Target, a bacterial DUF1905 domain-containing protein: MNNKTYEFIAEIKKVPDIDGAYIEFPYDIKQEFGKGRVKVSATFNGESYNGSLVNMGLKNEDGSICYIIGIRKDIRQKINKQVGEKIKVTIKERE

Starting nanobody, numbered sequentially along the chain: QVQLQESGGGLVQAGGSLRLSCAAAGRSVSSFSSGWFRQAPGKEREFVGTMYLISGSTYYADSVKGRFIISRDNAKNTVYLQMNSLKPEDTAVYYCAADLIEPDDDDDDYYWGQGTQVTVSS

Predicted structure:
């Protein structure tokens, strides 16, 4: 299990056709974690969230998989942020 | 959160076609990535294909690419797996799976249907 904490700024993006949102993970999770789906402890502007880094069909410019993590509506409400706005994200692998 | 029920399995001759259905309840099929997996007797469950939530694109295992097609019907809240040019090695229990962008617990796995048997005779 990787003990690194990743910290970055990310834009909240909209899931097409539904009231859902996600952020992109700007690192290669196969290189960082050795797997293609990773359970994580995240914070969004300090608000804690347990989720997963997953493949939802996005590609980076170089053709590699762009992994994402969802950000629930209740979390967006707690931090008073909406789609299109930038937030501070921390990510750490969890069991 | 989402209940999935597969149907449409059965016995079919090699070279034939079959369409499986995966009816969803509790969530719209437009709110999750729709996957198909299969498990033959004595083997581990293997990936067949998926239709991704965000991109809308499909991706298939090499063993079925060009023969199997995933589609969905939002009005019927149903995902389909069209299986063409079937071979005896396609014999398995087929499962549909939902990959939610926001799972509601610490389980990071799929939500699974109960499976439907497909048997391809030579």
């Amino acid at each position: 299990m990787n003990n690194k904490t990743y910290e970055f700024i990310a834009e909240i993006k909209k899931v097409p056709d539904i009231d859902g949102a996600y952020i992109e993970f700007p690192y290669d999770i196969k290189q960082e974690f050795g797997k293609g789906r990773v359970k994580v402890s995240a914070t969004f502007n300090g608000e804690s969230y347990n989720g997963s880094l997953v493949n939802m069909g996005l590609k980076n410019e170089d053709g590699s998989i762009c992994y994402i993590i969802g950000i629930r509506k209740d979390i967006r409400q707690k931090i008073n942020k909406q789609v299109g706005e930038k937030i501070k994200v921390t990510i750490k692998e969890r069991e | 959160q989402v209940q999935l029920q597969e149907s449409g399995g059965g016995l079919v001759q090699a070279g034939g076609s079959l369409r499986l259905s995966c009816a969803a309840a509790g969530r719209s099929v437009s709110s999750f990535s729709s996957g198909w997996f299969r498990q033959a007797p004595g083997k581990e469950r293997e990936f067949v294909g998926t239709m991704y939530l965000i991109s809308g694109s499909t991706y298939y295992a090499d063993s079925v690419k060009g023969r199997f097609i995933i589609s969905r019907d939002n009005a019927k809240n149903t995902v389909y797996l069209q299986m063409n040019s079937l071979k005896p090695e396609d014999t398995a229990v087929y499962y549909c799976a939902a990959d939610l962008i926001e799972p509601d617990d610490d389980d990071d796995d799929y939500y699974w249907g109960q499976g439907t048997q497909v048997t391809v005779s030579s």

Every structure and outcome below comes from computation, so "help" and "hurt" refer to predicted binding, which was never measured.

## Variant 1: I54W

The CDR2 mutation I54W was expected to hurt considerably. In the starting design, I54 rested against a hydrophobic patch formed by target Y22, M56, L58 and I68. Tryptophan kept those contacts and reached target P16, but its neighbours paid a price: binder Y52 lost its hydrogen bond to target N55, and binder S55 its backbone hydrogen bond to target M56. Despite new contacts elsewhere, the bulky ring probably disturbed how CDR2 sat.

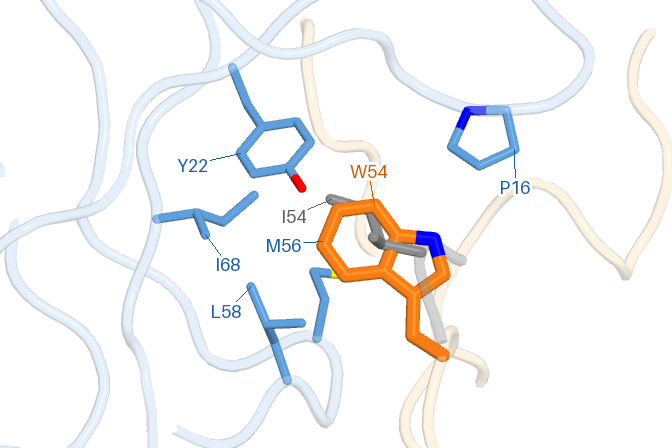
I54W beside target P16, Y22, M56, L58 and I68, with the old side chain in gray, the new one in orange and the target in blue. Dashes in these pictures mark polar contacts in a single prediction; the text counts only contacts that most of the models share.

## Variant 2: Y52G

A large drop was predicted for Y52G, also in CDR2. The tyrosine lay along the target's N55, M56 and G57 loop and hydrogen-bonded to N55. Glycine only grazed M56 and G57, and binder L53 stopped packing against M56. Removing the side chain likely cost both surface coverage and a polar anchor.

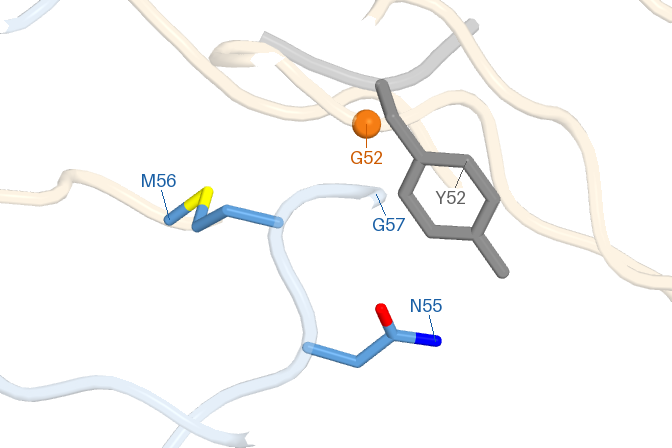
Y52G with target N55, M56 and G57.

## Variant 3: I54E

I54E was expected to hurt badly. The complex could not be modelled reliably, so there were no new contacts to read. A reasonable inference is that a carboxylate, which is costly to strip of water, was a poor match for the greasy target patch that isoleucine had covered.

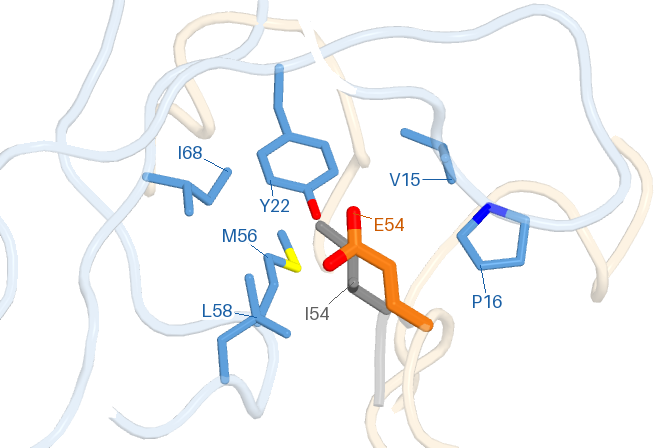
I54E laid onto the earlier design's pose, near target Y22, M56, L58 and I68.

## Variant 4: I54V

I54V was expected to make little difference, and the starting design stayed the current lead. Valine, one carbon shorter, no longer reached target I68 but kept Y22, M56, L58 and the backbone hydrogen bond to M56. Isoleucine's touch on I68 apparently contributed little.

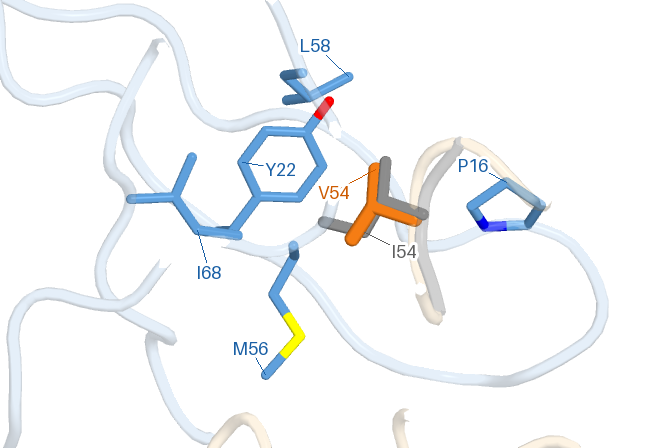
I54V among target Y22, M56, L58 and I68.

## Variant 5: Y52R

With Y52R, the expectation was that binding would be hurt substantially. Arginine still lay against target M56 and G57 but had no contact with N55. Binder I54 also came away from target I68, and binder I101 from target G70. A long, flexible side chain seemed unable to stand in for the flat ring, even with hydrogen-bond donors to offer.

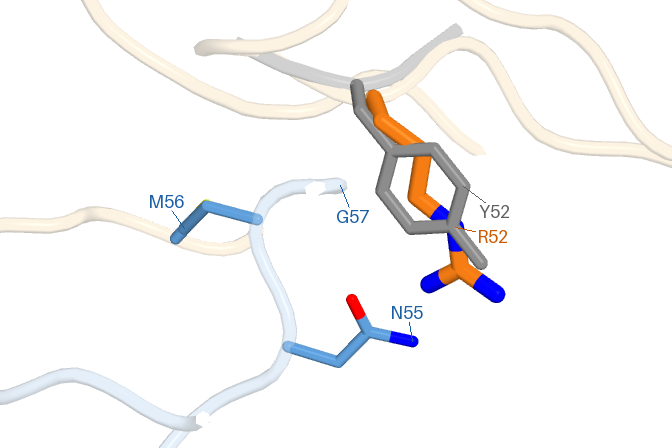
Y52R alongside target N55, M56 and G57.

## Variant 6: S33Y

S33Y, in CDR1, was expected to do a great deal of harm. Serine had only brushed target M56, whereas tyrosine packed against it. However, binder D99 lost its own contact with M56, binder Y52 its hydrogen bond to target N55, and binder D108 its backbone hydrogen bond to target R37. The ring may have crowded a region that other binder residues already served.

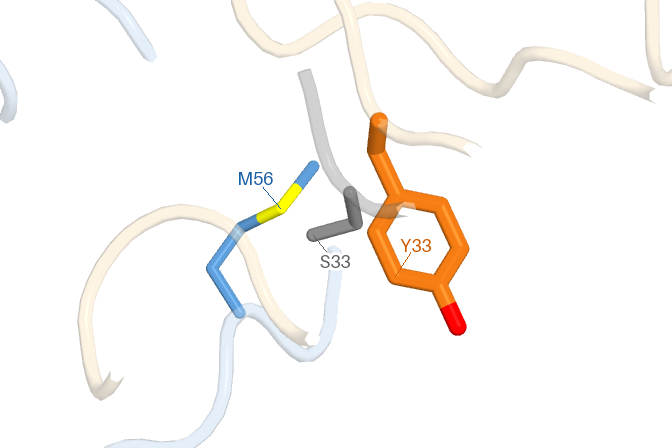
S33Y next to target M56.

## Variant 7: I54Y

Putting in I54Y was predicted to hurt heavily. Compared with isoleucine, tyrosine gave up target Y22 and I68 and picked up P16 and G57, keeping M56 and L58. Next door, binder S55 lost its hydrogen bonds to the backbone of target M56 and G57. As with tryptophan, an aromatic ring appeared to fit at the expense of the pairing between the loops.

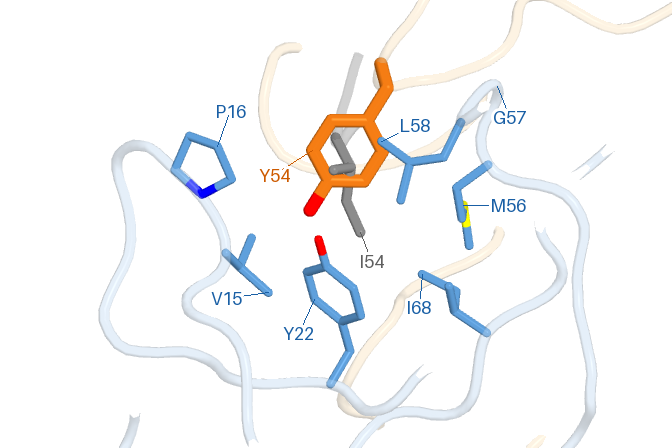
I54Y with target P16, Y22, M56, G57, L58 and I68.

## Variant 8: Y110F

The CDR3 mutation Y110F was expected to help, and this variant became the current lead. Tyrosine had made no consistent contact with the target, while phenylalanine packed against R37 in a target loop. Binder D108 lost its backbone hydrogen bond to the same arginine. Aromatic rings pair well with arginine side chains, and dropping the hydroxyl may have let this one settle closer.

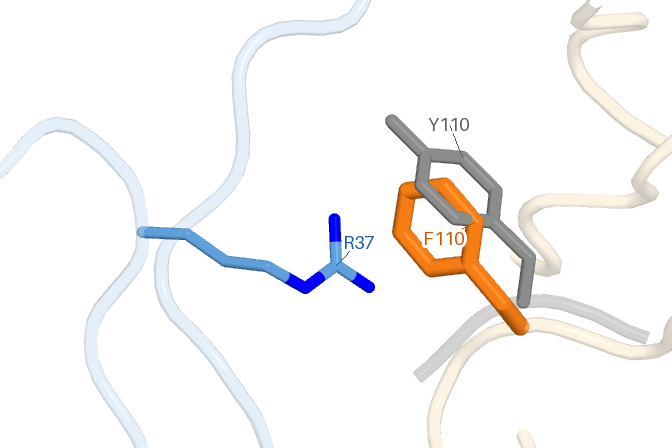
Y110F beside target R37.

## Variant 9: S31D

Made on the Y110F background, S31D in CDR1 was expected to hurt. Serine had packed against target I18, which aspartate only skimmed, and the return of binder D108's hydrogen bond to target R37 did not compensate. I18 is hydrophobic and flanked in the target sequence by D17 and D19, so a negative charge was plausibly unwelcome.

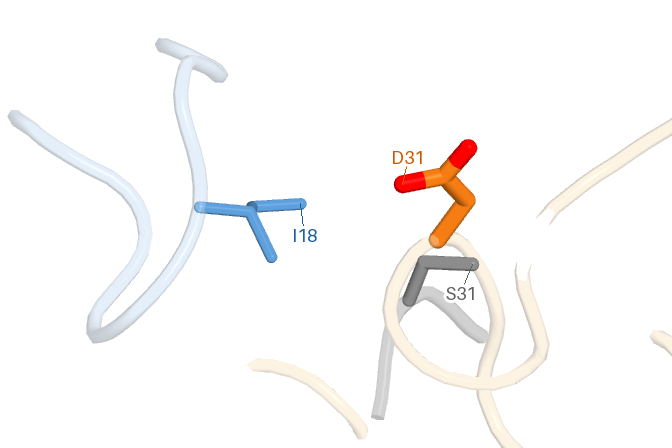
S31D near target I18.

## Variant 10: Y52N

Y52N was expected to hurt the current lead severely. Asparagine retained tyrosine's contacts with target M56 and G57 but neither touched nor hydrogen-bonded to N55. No other contact changes appeared, which pointed to a local cause: the amide was probably too short to do the tyrosine's job.

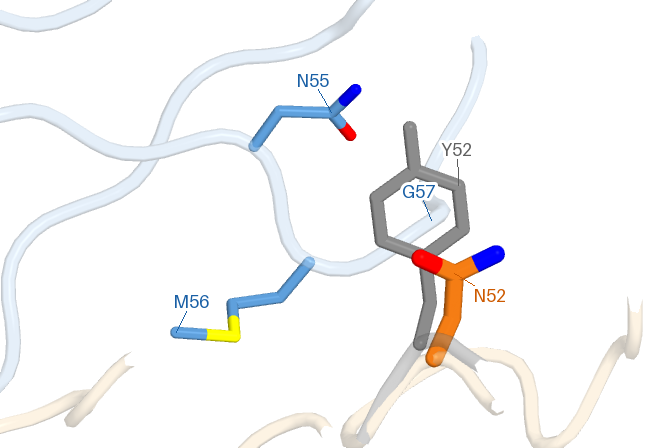
Y52N against target N55, M56 and G57.

## Variant 11: Y52G

Y52G, this time combined with F110, was again expected to hurt greatly. No trustworthy binding arrangement emerged for the variant. The gain in CDR3 evidently could not make up for taking the ring off the target's N55 to G57 loop.

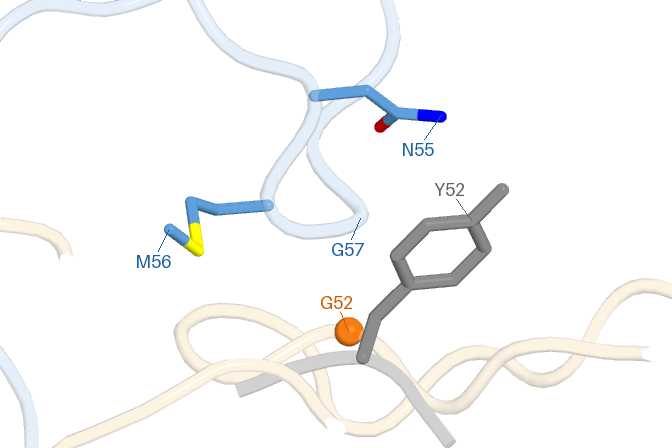
Y52G on the Y110F background, with target N55, M56 and G57.

## Variant 12: Y52K

The prediction for Y52K was that it would hurt, though less drastically than the earlier mutations at this position. Lysine kept target M56 and G57 and lost N55, while binder I101 slipped off target G70. Its aliphatic stem may have replaced some of the ring's packing, but the contacts did not explain why it fared better than arginine.

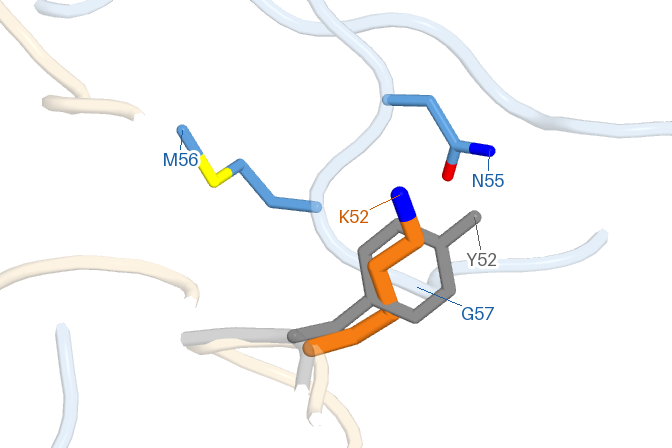
Y52K by target N55, M56 and G57.

## Variant 13: I101L

I101L, in CDR3, was expected neither to help nor to hurt appreciably, and it was not kept. Isoleucine had packed against target Y22, I68 and G70. Leucine exchanged Y22 for M56 and held the rest, while binder I54 picked up target V15. This looked like an even trade within one hydrophobic surface.

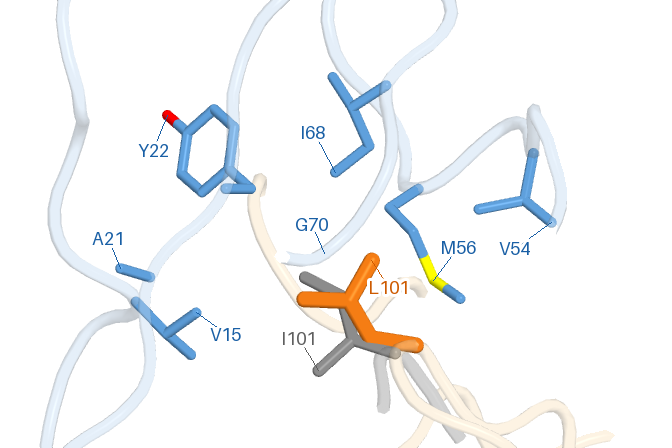
I101L among target Y22, M56, I68 and G70.

## Variant 14: L100M

Essentially no change was expected from L100M, also in CDR3, so the current lead stood. Leucine and methionine alike made only glancing contact with target M56. A salt bridge appeared between binder D107 and target K39 without an evident benefit. The side chain at 100 seemed peripheral to the interface.

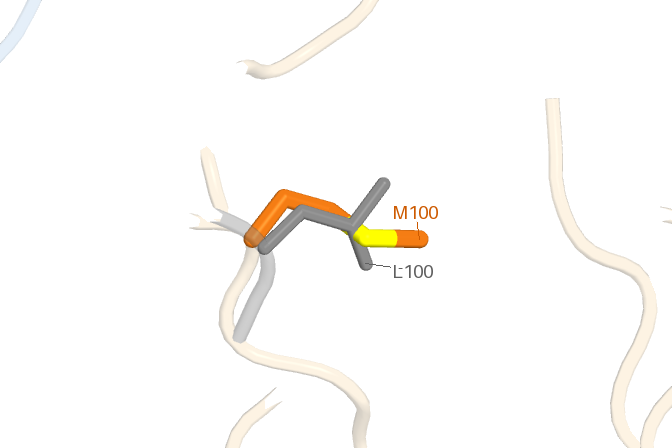
L100M, with no target residue close enough to be drawn.

## Variant 15: Y52E

Y52E was expected to hurt by a wide margin. Glutamate touched target M56 and G57 but lost the tyrosine's packing and hydrogen bond with N55, and binder I101 left target G70. With positive, negative and neutral replacements all faring poorly, the missing ring and its reach to N55 made a likelier explanation than charge.

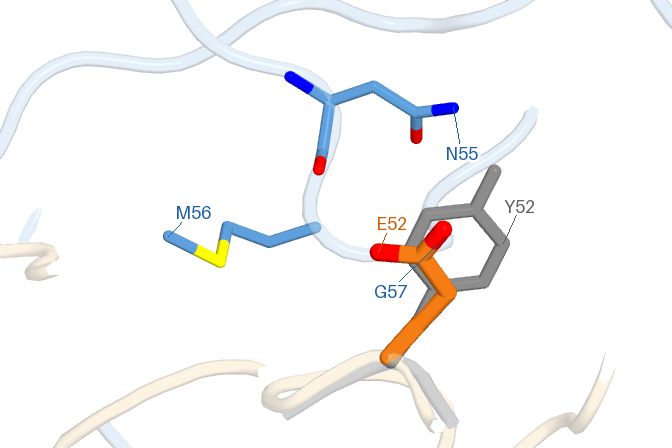
Y52E facing target N55, M56 and G57.

## Variant 16: I54W

Repeated with F110 in place, I54W was once more expected to hurt a lot. Tryptophan added target V15 and P16 to isoleucine's contacts, and binder E102 gained a salt bridge with target R76. Yet the hydrogen bonds from binder Y52 to target N55 and from binder S55 to target M56 disappeared again. Extra contact surface apparently could not pay for an unsettled CDR2.

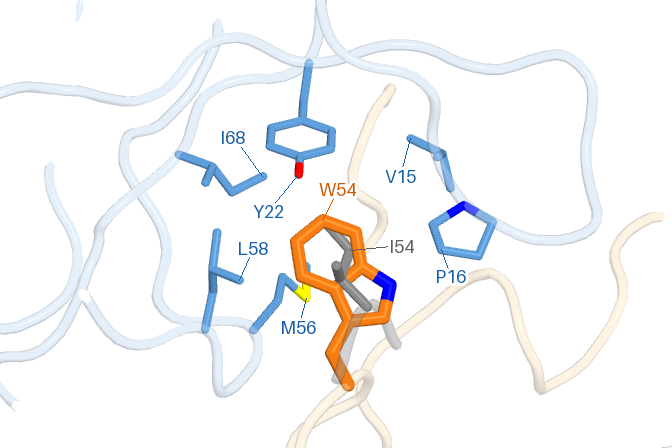
I54W on the Y110F background, with target V15, P16, Y22, M56, L58 and I68.

## Variant 17: I54L

I54L was expected to help greatly, and it joined Y110F in the current lead. Leucine kept target Y22, M56, L58 and the backbone hydrogen bond to M56, while letting go of I68.

The gains showed up in CDR3. Binder I101 traded packing on target G70 for a backbone hydrogen bond with it and touched target V15, which binder L53 released. Binder E102 packed against target G20. Leucine branches one carbon farther from the backbone than isoleucine, and that shape may have let both CDRs seat better without aromatic bulk.

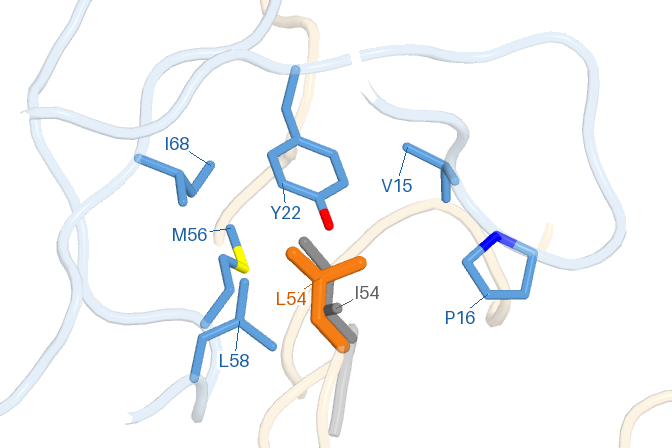
I54L amid target V15, Y22, M56, L58 and I68.

## Variant 18: L54V

Against this new lead, L54V was expected to hurt sharply, so leucine stayed. Valine touched the same target residues, Y22, M56 and L58, and kept the backbone hydrogen bond. Around it, though, binder L53 returned to target V15, binder I101 left V15 and packed on target G70 again, and binder E102 lost target G20 and a hydrogen bond to the backbone of target A21.

This agreed with the earlier tie between valine and isoleucine. Both branch at the beta carbon, and neither seemed to support the CDR3 arrangement seen with leucine.

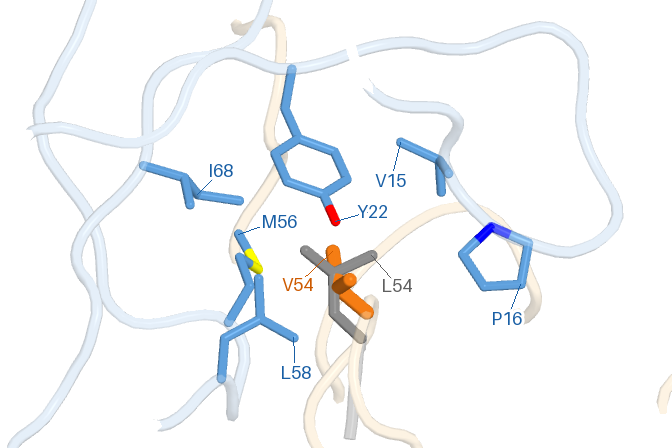
L54V near target V15, Y22, M56 and L58.

## The resulting design

The best design overall carried I54L and Y110F. It was predicted to bind far better than the starting nanobody, with a confidently modelled interface.

Final sequence: QVQLQESGGGLVQAGGSLRLSCAAAGRSVSSFSSGWFRQAPGKEREFVGTMYLLSGSTYYADSVKGRFIISRDNAKNTVYLQMNSLKPEDTAVYYCAADLIEPDDDDDDFYWGQGTQVTVSS

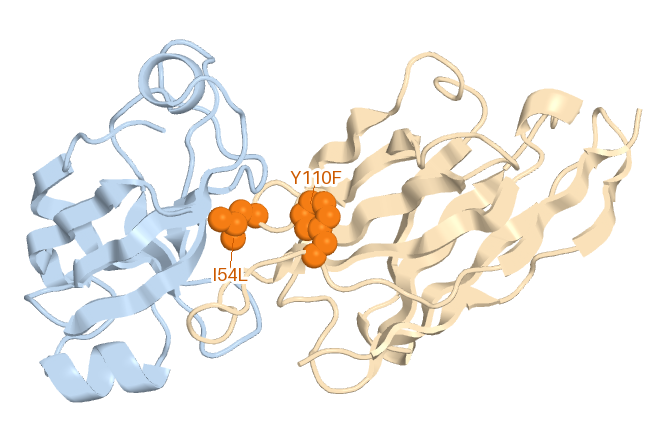
The whole final complex, with the target in pale blue, the binder in pale orange and the side chains changed by I54L and Y110F as orange spheres.

## What this target wants

The predictions favored a CDR2 fitted closely to the target loop from N55 to L58, with binder positions 54 and 55 hydrogen-bonded to the backbone of target M56. Position 54 needed a medium-sized aliphatic side chain against target Y22, M56 and L58. Leucine did best, isoleucine and valine trailed well behind, and aromatic rings or glutamate were strongly disfavored. At 52, tyrosine beat every replacement tried. Its hydrogen bond to target N55 was not seen in the final model, so the ring's packing may have mattered more than the hydroxyl.

In CDR3, the predictions accepted isoleucine or leucine at 101, near target I68 and G70, and preferred phenylalanine to tyrosine at 110, against target R37. Position 100 tolerated methionine as well as leucine. The final model also paired the binder's acidic residues with the target's basic ones: D99 with R37, E102 with R76, D106 and D108 with R94, and D109 with K39. Those positions were never mutated, so their individual worth remained untested.

In CDR1, the predictions favored keeping serine over aspartate at 31 and over tyrosine at 33. More generally, they argued against adding bulk around target M56, where larger side chains gained contacts of their own but repeatedly cost their neighbours hydrogen bonds.